Fitting an antibody to a clostridial ankyrin repeat surface

How does an antibody grip a surface where acids, bases and greasy side chains lie side by side? The target, three ankyrin repeats from Clostridia, offers helices bearing carboxylates and tyrosines next to a loop rich in basic residues. Covering nonpolar surface is generally favorable, but taking water away from a charge is costly unless a partner replaces it. All structures and binding effects described here are computed, and none is measured.

Target sequence: MNIFKSKDIISATKNNDIELVKSLIKSSNIDYKDKNHKSAIFYAVDNCNIDILDLLIENGADVFIKDDRGLTIFHYGMLSENSTLIDYLFYRKKFNVDIKKINKEVKDINLKDDRVFLNIIKKIF

Starting antibody Fv: VH: QVQLVQSGAEVKKPGASVKVSCKASGYTFTESVFNWVRQAPGQGLEWMGEIFVELDLTYYDEKFQGRVTMTRDTSISTAYMELSRLRSDDTAVYYCARESVAPGDYDEYWGQGTTVTVSS VL: DIQMTQSPSFLSASVGDRVTITCRASQSIYKFLAWYQQKPEKAPKRLIYKASNSDSGVPSRFSGSGSGTEFTLTISSLQPEDFATYYCQQDLFRSPTFGQGTKLEIK

In silico complex, binder last:
């Protein structure tokens, strides 16, 4: 497996370059994690690029990879509030992922962030 | 061998309810999403909603929200669609269709259809 | 709601003809379009998924193409068993929607 091509598929995904992704996909480790512990599918989700996301998944990308925060593309899809991406991830692709569970986990993350913010405010004021 | 066998034809009066069953065999029932689709006489296909069997999660088309209920019984591998407050324009053939939640499995299976006639 | 519009609604053709049916979406559905065949008194049967992928057992004379808002089903050489009604369906958005259908009859 050529590690340079595996890094290139992440860059191609970040740049929304579907033709370059197609050219690299067979020679890349599709689940290669970058320094942020994210594979290419995370960046397709960040860009809300359903074409590239579906291409990666159809070529064997693991949708359950967790990044360095323990989050999956389903968490980032929910956080995006993009209705088309949510429809794709939770209803149309049939990943059998419990949207209620993911929503609760996203809310729990936001509550922790709110508590950190409130503690900072209390210390300043 | 995947098969979907639906319950028999029904004749109902306006205001009644109908519950159509769809019995599945030949695969793991819990790894399924069931779609319900209807077709009025001489008309096209109309998607009504879906149920994710394992999760017991439903999503209904806005047109049927408040009148349709989709359920399942995993002990007998059967999905159900119930439509209430029937009116004459609910006369249609009602189909169940099954999709897999397994990655890479795109197979789709249809039941034979259930004719529901609503007349006074 | 995503409206799917088929053209033509009715088509008369002879055995051996090349037949083309068009489906237009009211907004981009990327490649998430299916083609169904339905014969009288029968359940629909999916022929094509994701615009161009043939379902198992579908004869090679059936092909699909397109992306975005415009899609085509082609039957390269019409056979007697192909006389049916054909529906497109978008399967990207929350409520999948079907086209109004194209009835294909023998000339």
């Amino acid at each position: 497996m050529n590690i340079f091509k595996s890094k290139d598929i992440i860059s191609a995904t970040k740049n929304n370059d579907i033709e370059l992704v197609k050219s690299l996909i067979k020679s890349s480790n599709i689940d290669y994690k970058d320094k942020n512990h994210k594979s290419a599918i995370f960046y397709a989700v960040d860009n809300c690029n359903i074409d590239i996301l579906d291409l990666l998944i159809e070529n064997g990308a693991d949708v359950f990879i967790k990044d360095d925060r323990g989050l999956t593309i389903f968490h980032y899809g929910m956080l995006s509030e993009n209705s088309t991406l949510i429809d794709y991830l939770f209803y149309r692709k049939k990943f059998n992922v419990d949207i209620k569970k993911i929503n609760k986990e996203v809310k729990d993350i936001n509550l922790k962030d709110d508590r950190v913010f409130l503690n900072i405010i209390k210390k300043i004021f | 061998q995947v098969q979907l066998v639906q319950s028999g034809a029904e004749v109902k009066k306006p205001g009644a309810s109908v519950k159509v069953s769809c019995k599945a065999s030949g695969y793991t029932f819990t790894e399924s999403v069931f779609n319900w689709v209807r077709q009025a006489p001489g008309q096209g296909l109309e998607w009504m909603g879906e149920i994710f069997v394992e999760l017991d999660l439903t999503y209904y088309d806005e047109k049927f929200q408040g009148r349709v209920t989709m359920t399942r019984d995993t002990s007998i591998s059967t999905a159900y669609m119930e439509l209430s407050r029937l009116r004459s324009d609910d006369t249609a053939v009602y189909y169940c269709a099954r999709e897999s939640v397994a990655p890479g499995d795109y197979d789709e299976y249809w039941g034979q259809g259930t004719t529901v006639t609503v007349s006074s | 709601d995503i409206q799917m519009t088929q053209s033509p609604s009715f088509l008369s053709a002879s055995v051996g003809d090349r037949v083309t049916i068009t489906c237009r979406a009211s907004q981009s559905i990327y490649k998430f379009l299916a083609w169904y065949q339905q014969k009288p008194e029968k359940a629909p049967k999916r022929l094509i998924y994701k615009a161009s992928n043939s379902d198992s057992g579908v004869p090679s004379r059936f092909s699909g193409s397109g992306s975005g808002t415009e899609f085509t089903l082609t039957i390269s050489s019409l056979q007697p068993e192909d006389f049916a009604t054909y529906y497109c369906q978008q399967d990207l958005f929350r409520s999948p929607t079907f086209g109004q259908g194209t009835k294909l009859e023998i000339k």

Binder residues carry the label VH or VL, and numbering runs sequentially along each chain. Each step mutates the parent, the best design so far.

What happens with VH E99I, in CDR-H3, where the glutamate forms a salt bridge with target K94?

Prediction: The variant is predicted to bind worse. Isoleucine still rests against the lysine, but contact alone apparently does not replace the charge pairing. The parent stays.

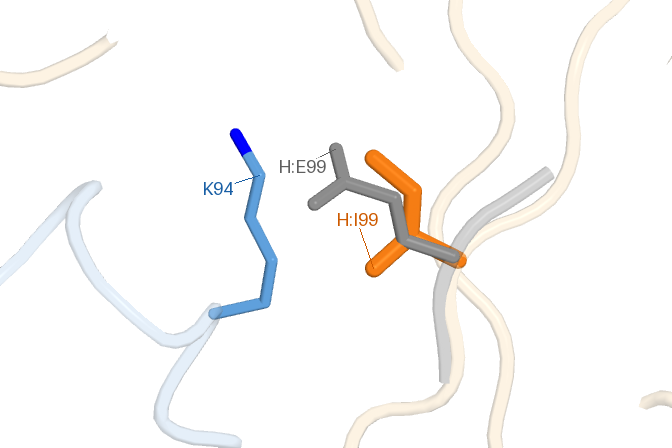
VH E99I beside target K94, with the old side chain gray, the new one orange and the target blue. In every panel, a dashed line is a polar contact in that particular model; the text follows the consensus of the predictions, so the two can differ.

VL Y30, in CDR-L1, lies against target D51. How does VL Y30K fare?

Prediction: The predicted effect is strongly negative, and the variant has no reliable modelled pose. A lysine near an aspartate could form a salt bridge, but the broad ring probably offers more here.

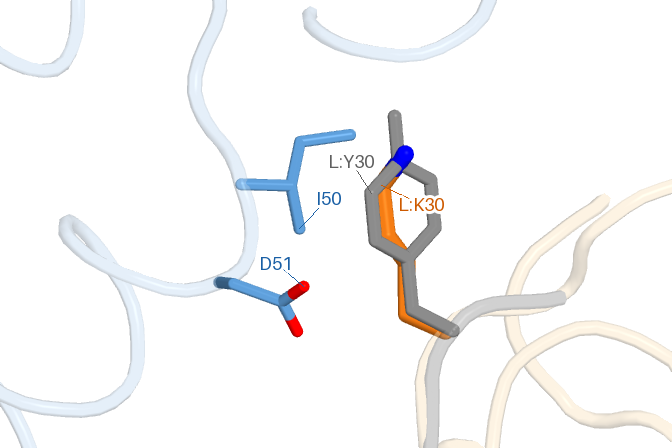
VL Y30K laid onto the parent's pose, with target I50 and D51.

In CDR-H2, VH L55 nestles against target loop residues N96, V97 and D98. What does VH L55M do?

Prediction: This mutant is predicted to bind far worse, and its placement is uncertain. Both side chains are nonpolar, so the longer, more flexible shape of methionine may be the difficulty.

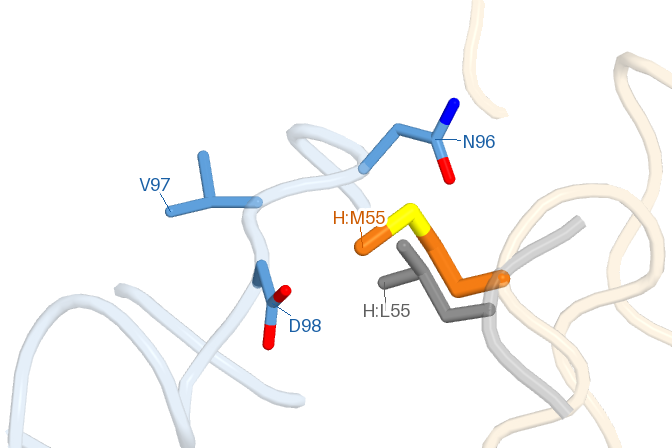
VH L55M with target N96, V97 and D98.

And VH L55I, which puts an isomer of leucine beside those same three residues?

Prediction: Predicted binding is about unchanged, and the parent keeps leucine. Isoleucine touches only target N96, while VL F93 and VL R94 gain backbone hydrogen bonds to target R92. Those gains may offset the reduced packing.

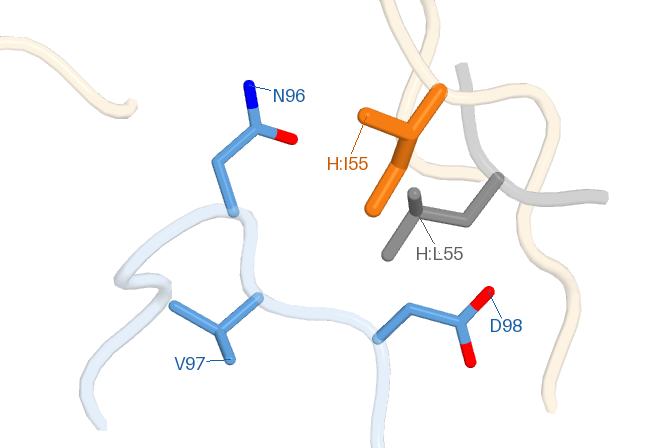
VH L55I with target N96, V97 and D98.

VL D91, in CDR-L3, makes a salt bridge with target R92. What follows from VL D91Y?

Prediction: The predicted effect is large and negative, with no dependable structure to inspect. Loss of the arginine's charge partner, crowding by the ring, or both could be responsible.

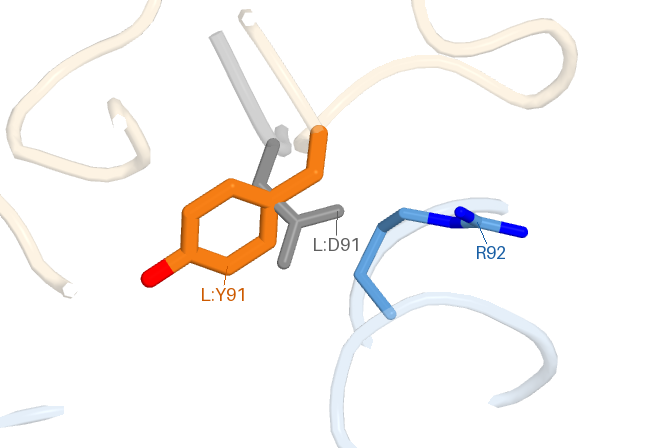
VL D91Y with target R92.

What about VH L55V, which shortens the side chain lying along target N96, V97 and D98?

Prediction: The valine variant is predicted to bind much worse and settles into no clear pose. Since isoleucine is tolerated, branching near the backbone is unlikely to be the whole cause. Valine may simply be too small.

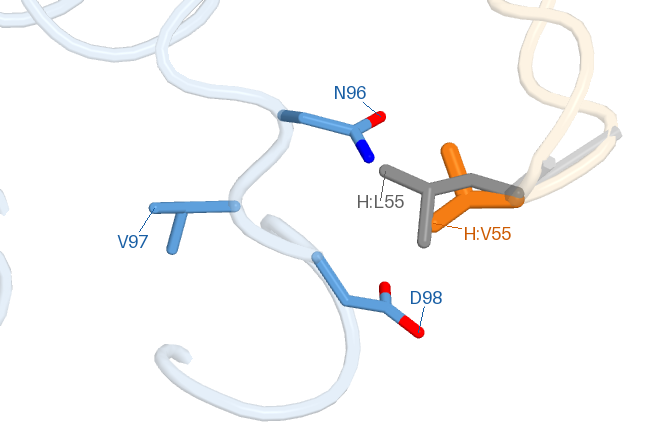
VH L55V laid onto the parent's pose, with target N96, V97 and D98.

VH E50, in CDR-H2, forms salt bridges with target R92 and K94. Which way does VH E50Y go?

Prediction: It is predicted to bind better and becomes the parent. The tyrosine hydrogen-bonds to the backbone of target Y91 and leans on target K94. Elsewhere, VL R94 gains a salt bridge with target D87, while VH L55, L57 and V101 lose contact with target D98, K100 and N96, respectively. A ring can cover the hydrocarbon stem of a lysine and is cheaper to remove from water than a carboxylate, which may outweigh the lost bridges.

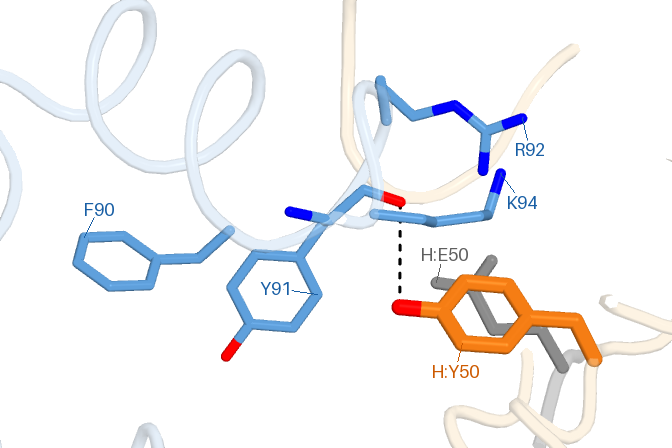
VH E50Y with target F90, Y91, R92 and K94.

VH G104, in CDR-H3, has no persistent contact with the target. What comes of VH G104L?

Prediction: The predicted effect is strongly positive, and the mutation joins VH E50Y in the parent. Leucine presses against target E58, and the pose shifts. VH V33 and VH Y50 move from target K94 to K93, which also gains a hydrogen bond with VH N35, and VH Y50 gives up its bond to target Y91. Added packing and a less flexible loop could both help, though their share cannot be separated from that of the rearrangement.

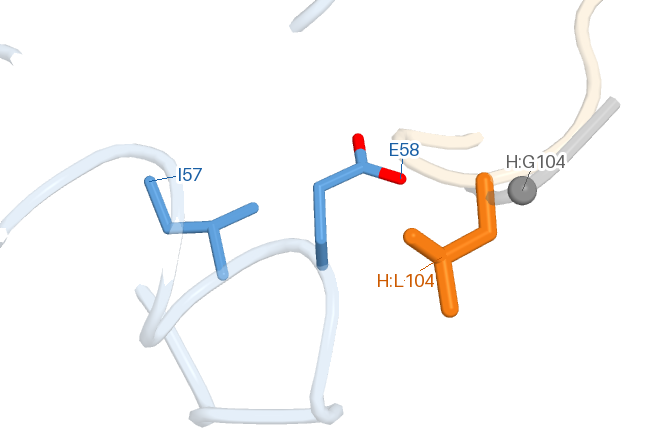
VH G104L with target I57 and E58.

In this parent, VH V101 of CDR-H3 again touches target N96. How does VH V101T, trading a methyl for a hydroxyl, compare?

Prediction: It is predicted to bind worse, so valine stays. Threonine still meets target N96, but VH V33, N35 and Y50 lose their hold on target K93, and VH V33, Y50 and F52 pick up target K94. A nonpolar side chain may better support the parent's arrangement, although the local contact does not show why.

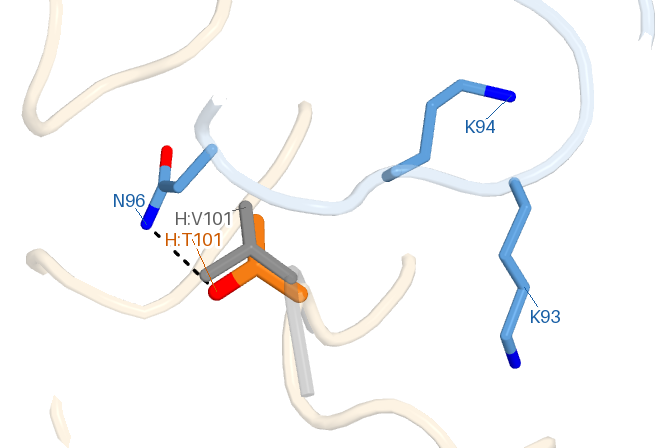
VH V101T with target K93, K94 and N96.

VL R94, in CDR-L3, lies against target D87 and Y91, making both a salt bridge and a backbone hydrogen bond with the aspartate. What is the effect of VL R94G?

Prediction: The predicted effect is sharply negative, and no trustworthy pose emerges. Glycine could keep a backbone bond, but it offers neither charge nor side-chain packing, and it may loosen the loop.

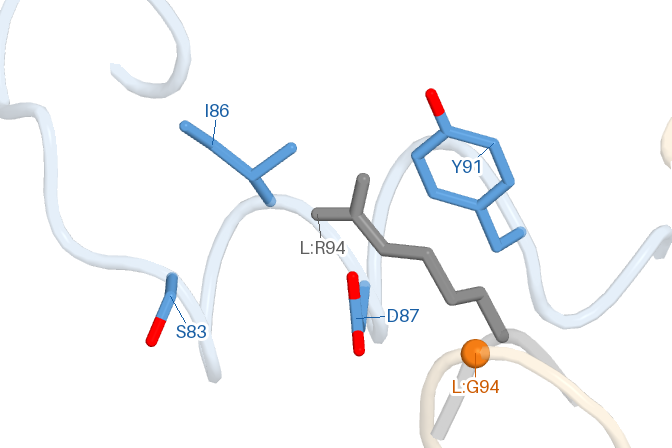
VL R94G laid onto the parent's pose, with target S83, I86, D87 and Y91.

VL F32, in CDR-L1, sits among target I50, D54, Y88 and R92. Where does VL F32K lead?

Prediction: The variant is predicted to bind far worse, with its position on the target unresolved. Lysine probably cannot fill the space as a flat ring does, and it would bring a positive charge near the target arginine.

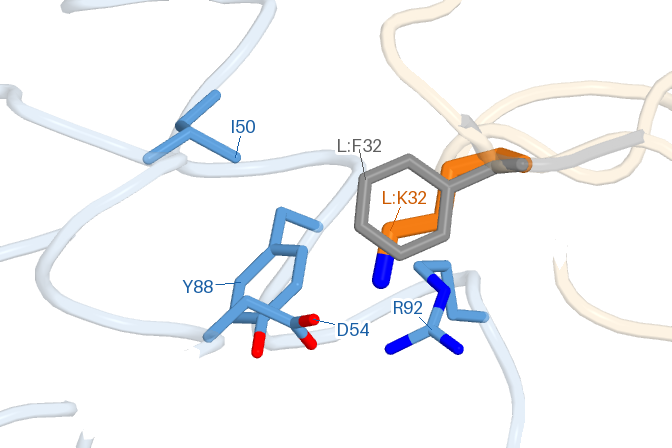
VL F32K laid onto the parent's pose, with target I50, D54, Y88 and R92.

How does VH L55V behave in the present parent, where the leucine once more spans target N96, V97 and D98?

Prediction: Again the predicted effect is strongly negative. Valine only grazes target N96, and VH S100 and A102 lose backbone hydrogen bonds to target K94. VL D91 gains a backbone bond to target R92 and VL L92 reaches target T84, evidently without making up the loss. This supports the idea that valine lacks the necessary reach.

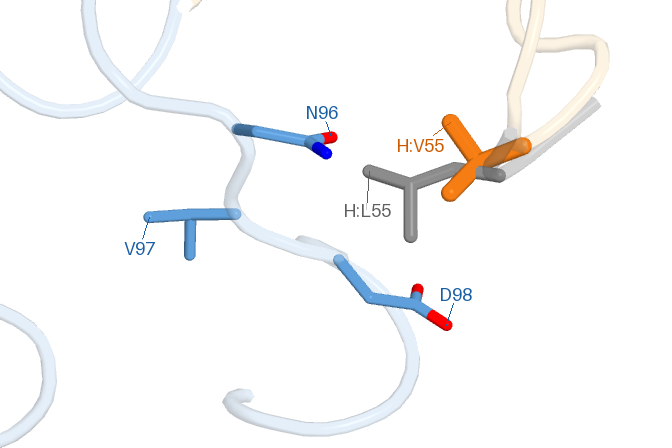
VH L55V with target N96, V97 and D98.

VL K50, in CDR-L2, forms salt bridges with target D54 and E58. What does VL K50Y bring?

Prediction: This mutant is predicted to bind much worse and cannot be placed with confidence. Two neighboring acids likely need a positive partner, which tyrosine cannot supply.

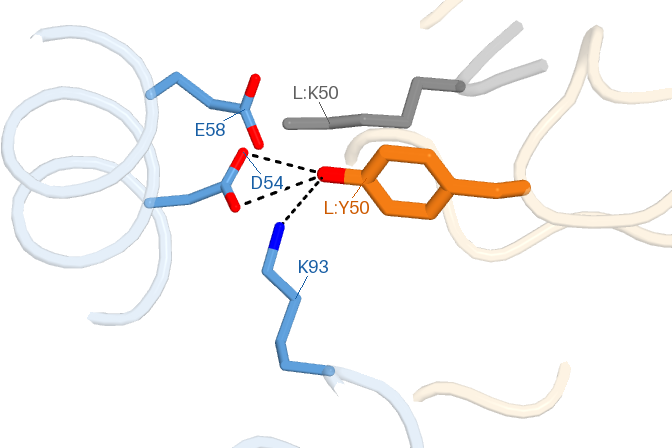
VL K50Y with target D54, E58 and K93.

VH Y59, in CDR-H2, rests on target Y91. What happens with VH Y59S?

Prediction: The predicted effect is negative, and the parent stands. Serine hardly reaches the target ring. VH Y50 now contacts target Y91 and bonds to its backbone, and VL D91 gains a salt bridge with target R92, but VH V33, N35 and Y50 let go of target K93. The aromatic contact probably helps hold the parent's pose.

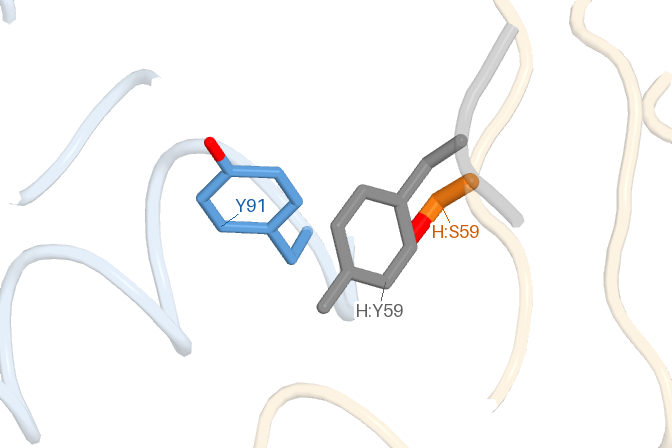
VH Y59S with target Y91.

The best design overall carries VH E50Y + VH G104L and is predicted to bind far better than the start.

Its sequence: VH: QVQLVQSGAEVKKPGASVKVSCKASGYTFTESVFNWVRQAPGQGLEWMGYIFVELDLTYYDEKFQGRVTMTRDTSISTAYMELSRLRSDDTAVYYCARESVAPLDYDEYWGQGTTVTVSS VL: DIQMTQSPSFLSASVGDRVTITCRASQSIYKFLAWYQQKPEKAPKRLIYKASNSDSGVPSRFSGSGSGTEFTLTISSLQPEDFATYYCQQDLFRSPTFGQGTKLEIK

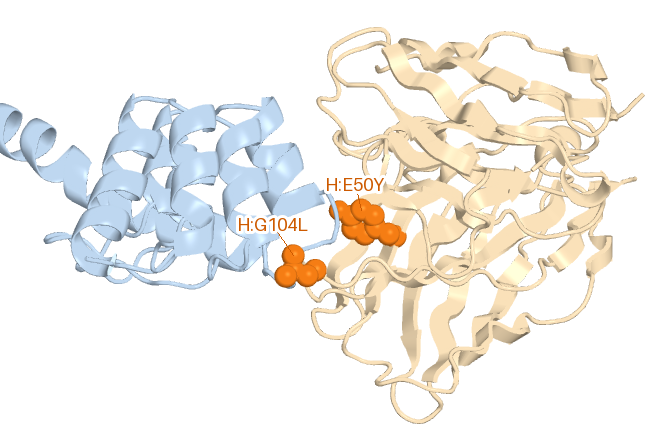
The whole final complex, with the target pale blue, the binder pale orange and the side chains that differ from the start as orange spheres.

What, then, does this target want? Along its helices, the predictions favor aromatic rings at VL Y30, VL F32 and VH Y59, which together cover target I50, D51, Y88 and Y91, and a leucine at VH 104 against target E58. Along its loop, they favor tyrosine over glutamate at VH 50, valine over threonine at VH 101, and leucine at VH 55, where isoleucine is comparable in the starting design.

They also favor particular charges: VL K50 facing target D54 and E58, VL R94 facing target D87 and, as tested in the starting design, the acids VH E99 and VL D91 near the basic loop. They argue against removing those charges, replacing the rings with lysine or serine, and putting methionine or valine at VH 55. Each salt bridge needs judging in its own setting, since trading a charge for tyrosine improves predicted binding at VH 50 and greatly weakens it at VL 50 and VL 91.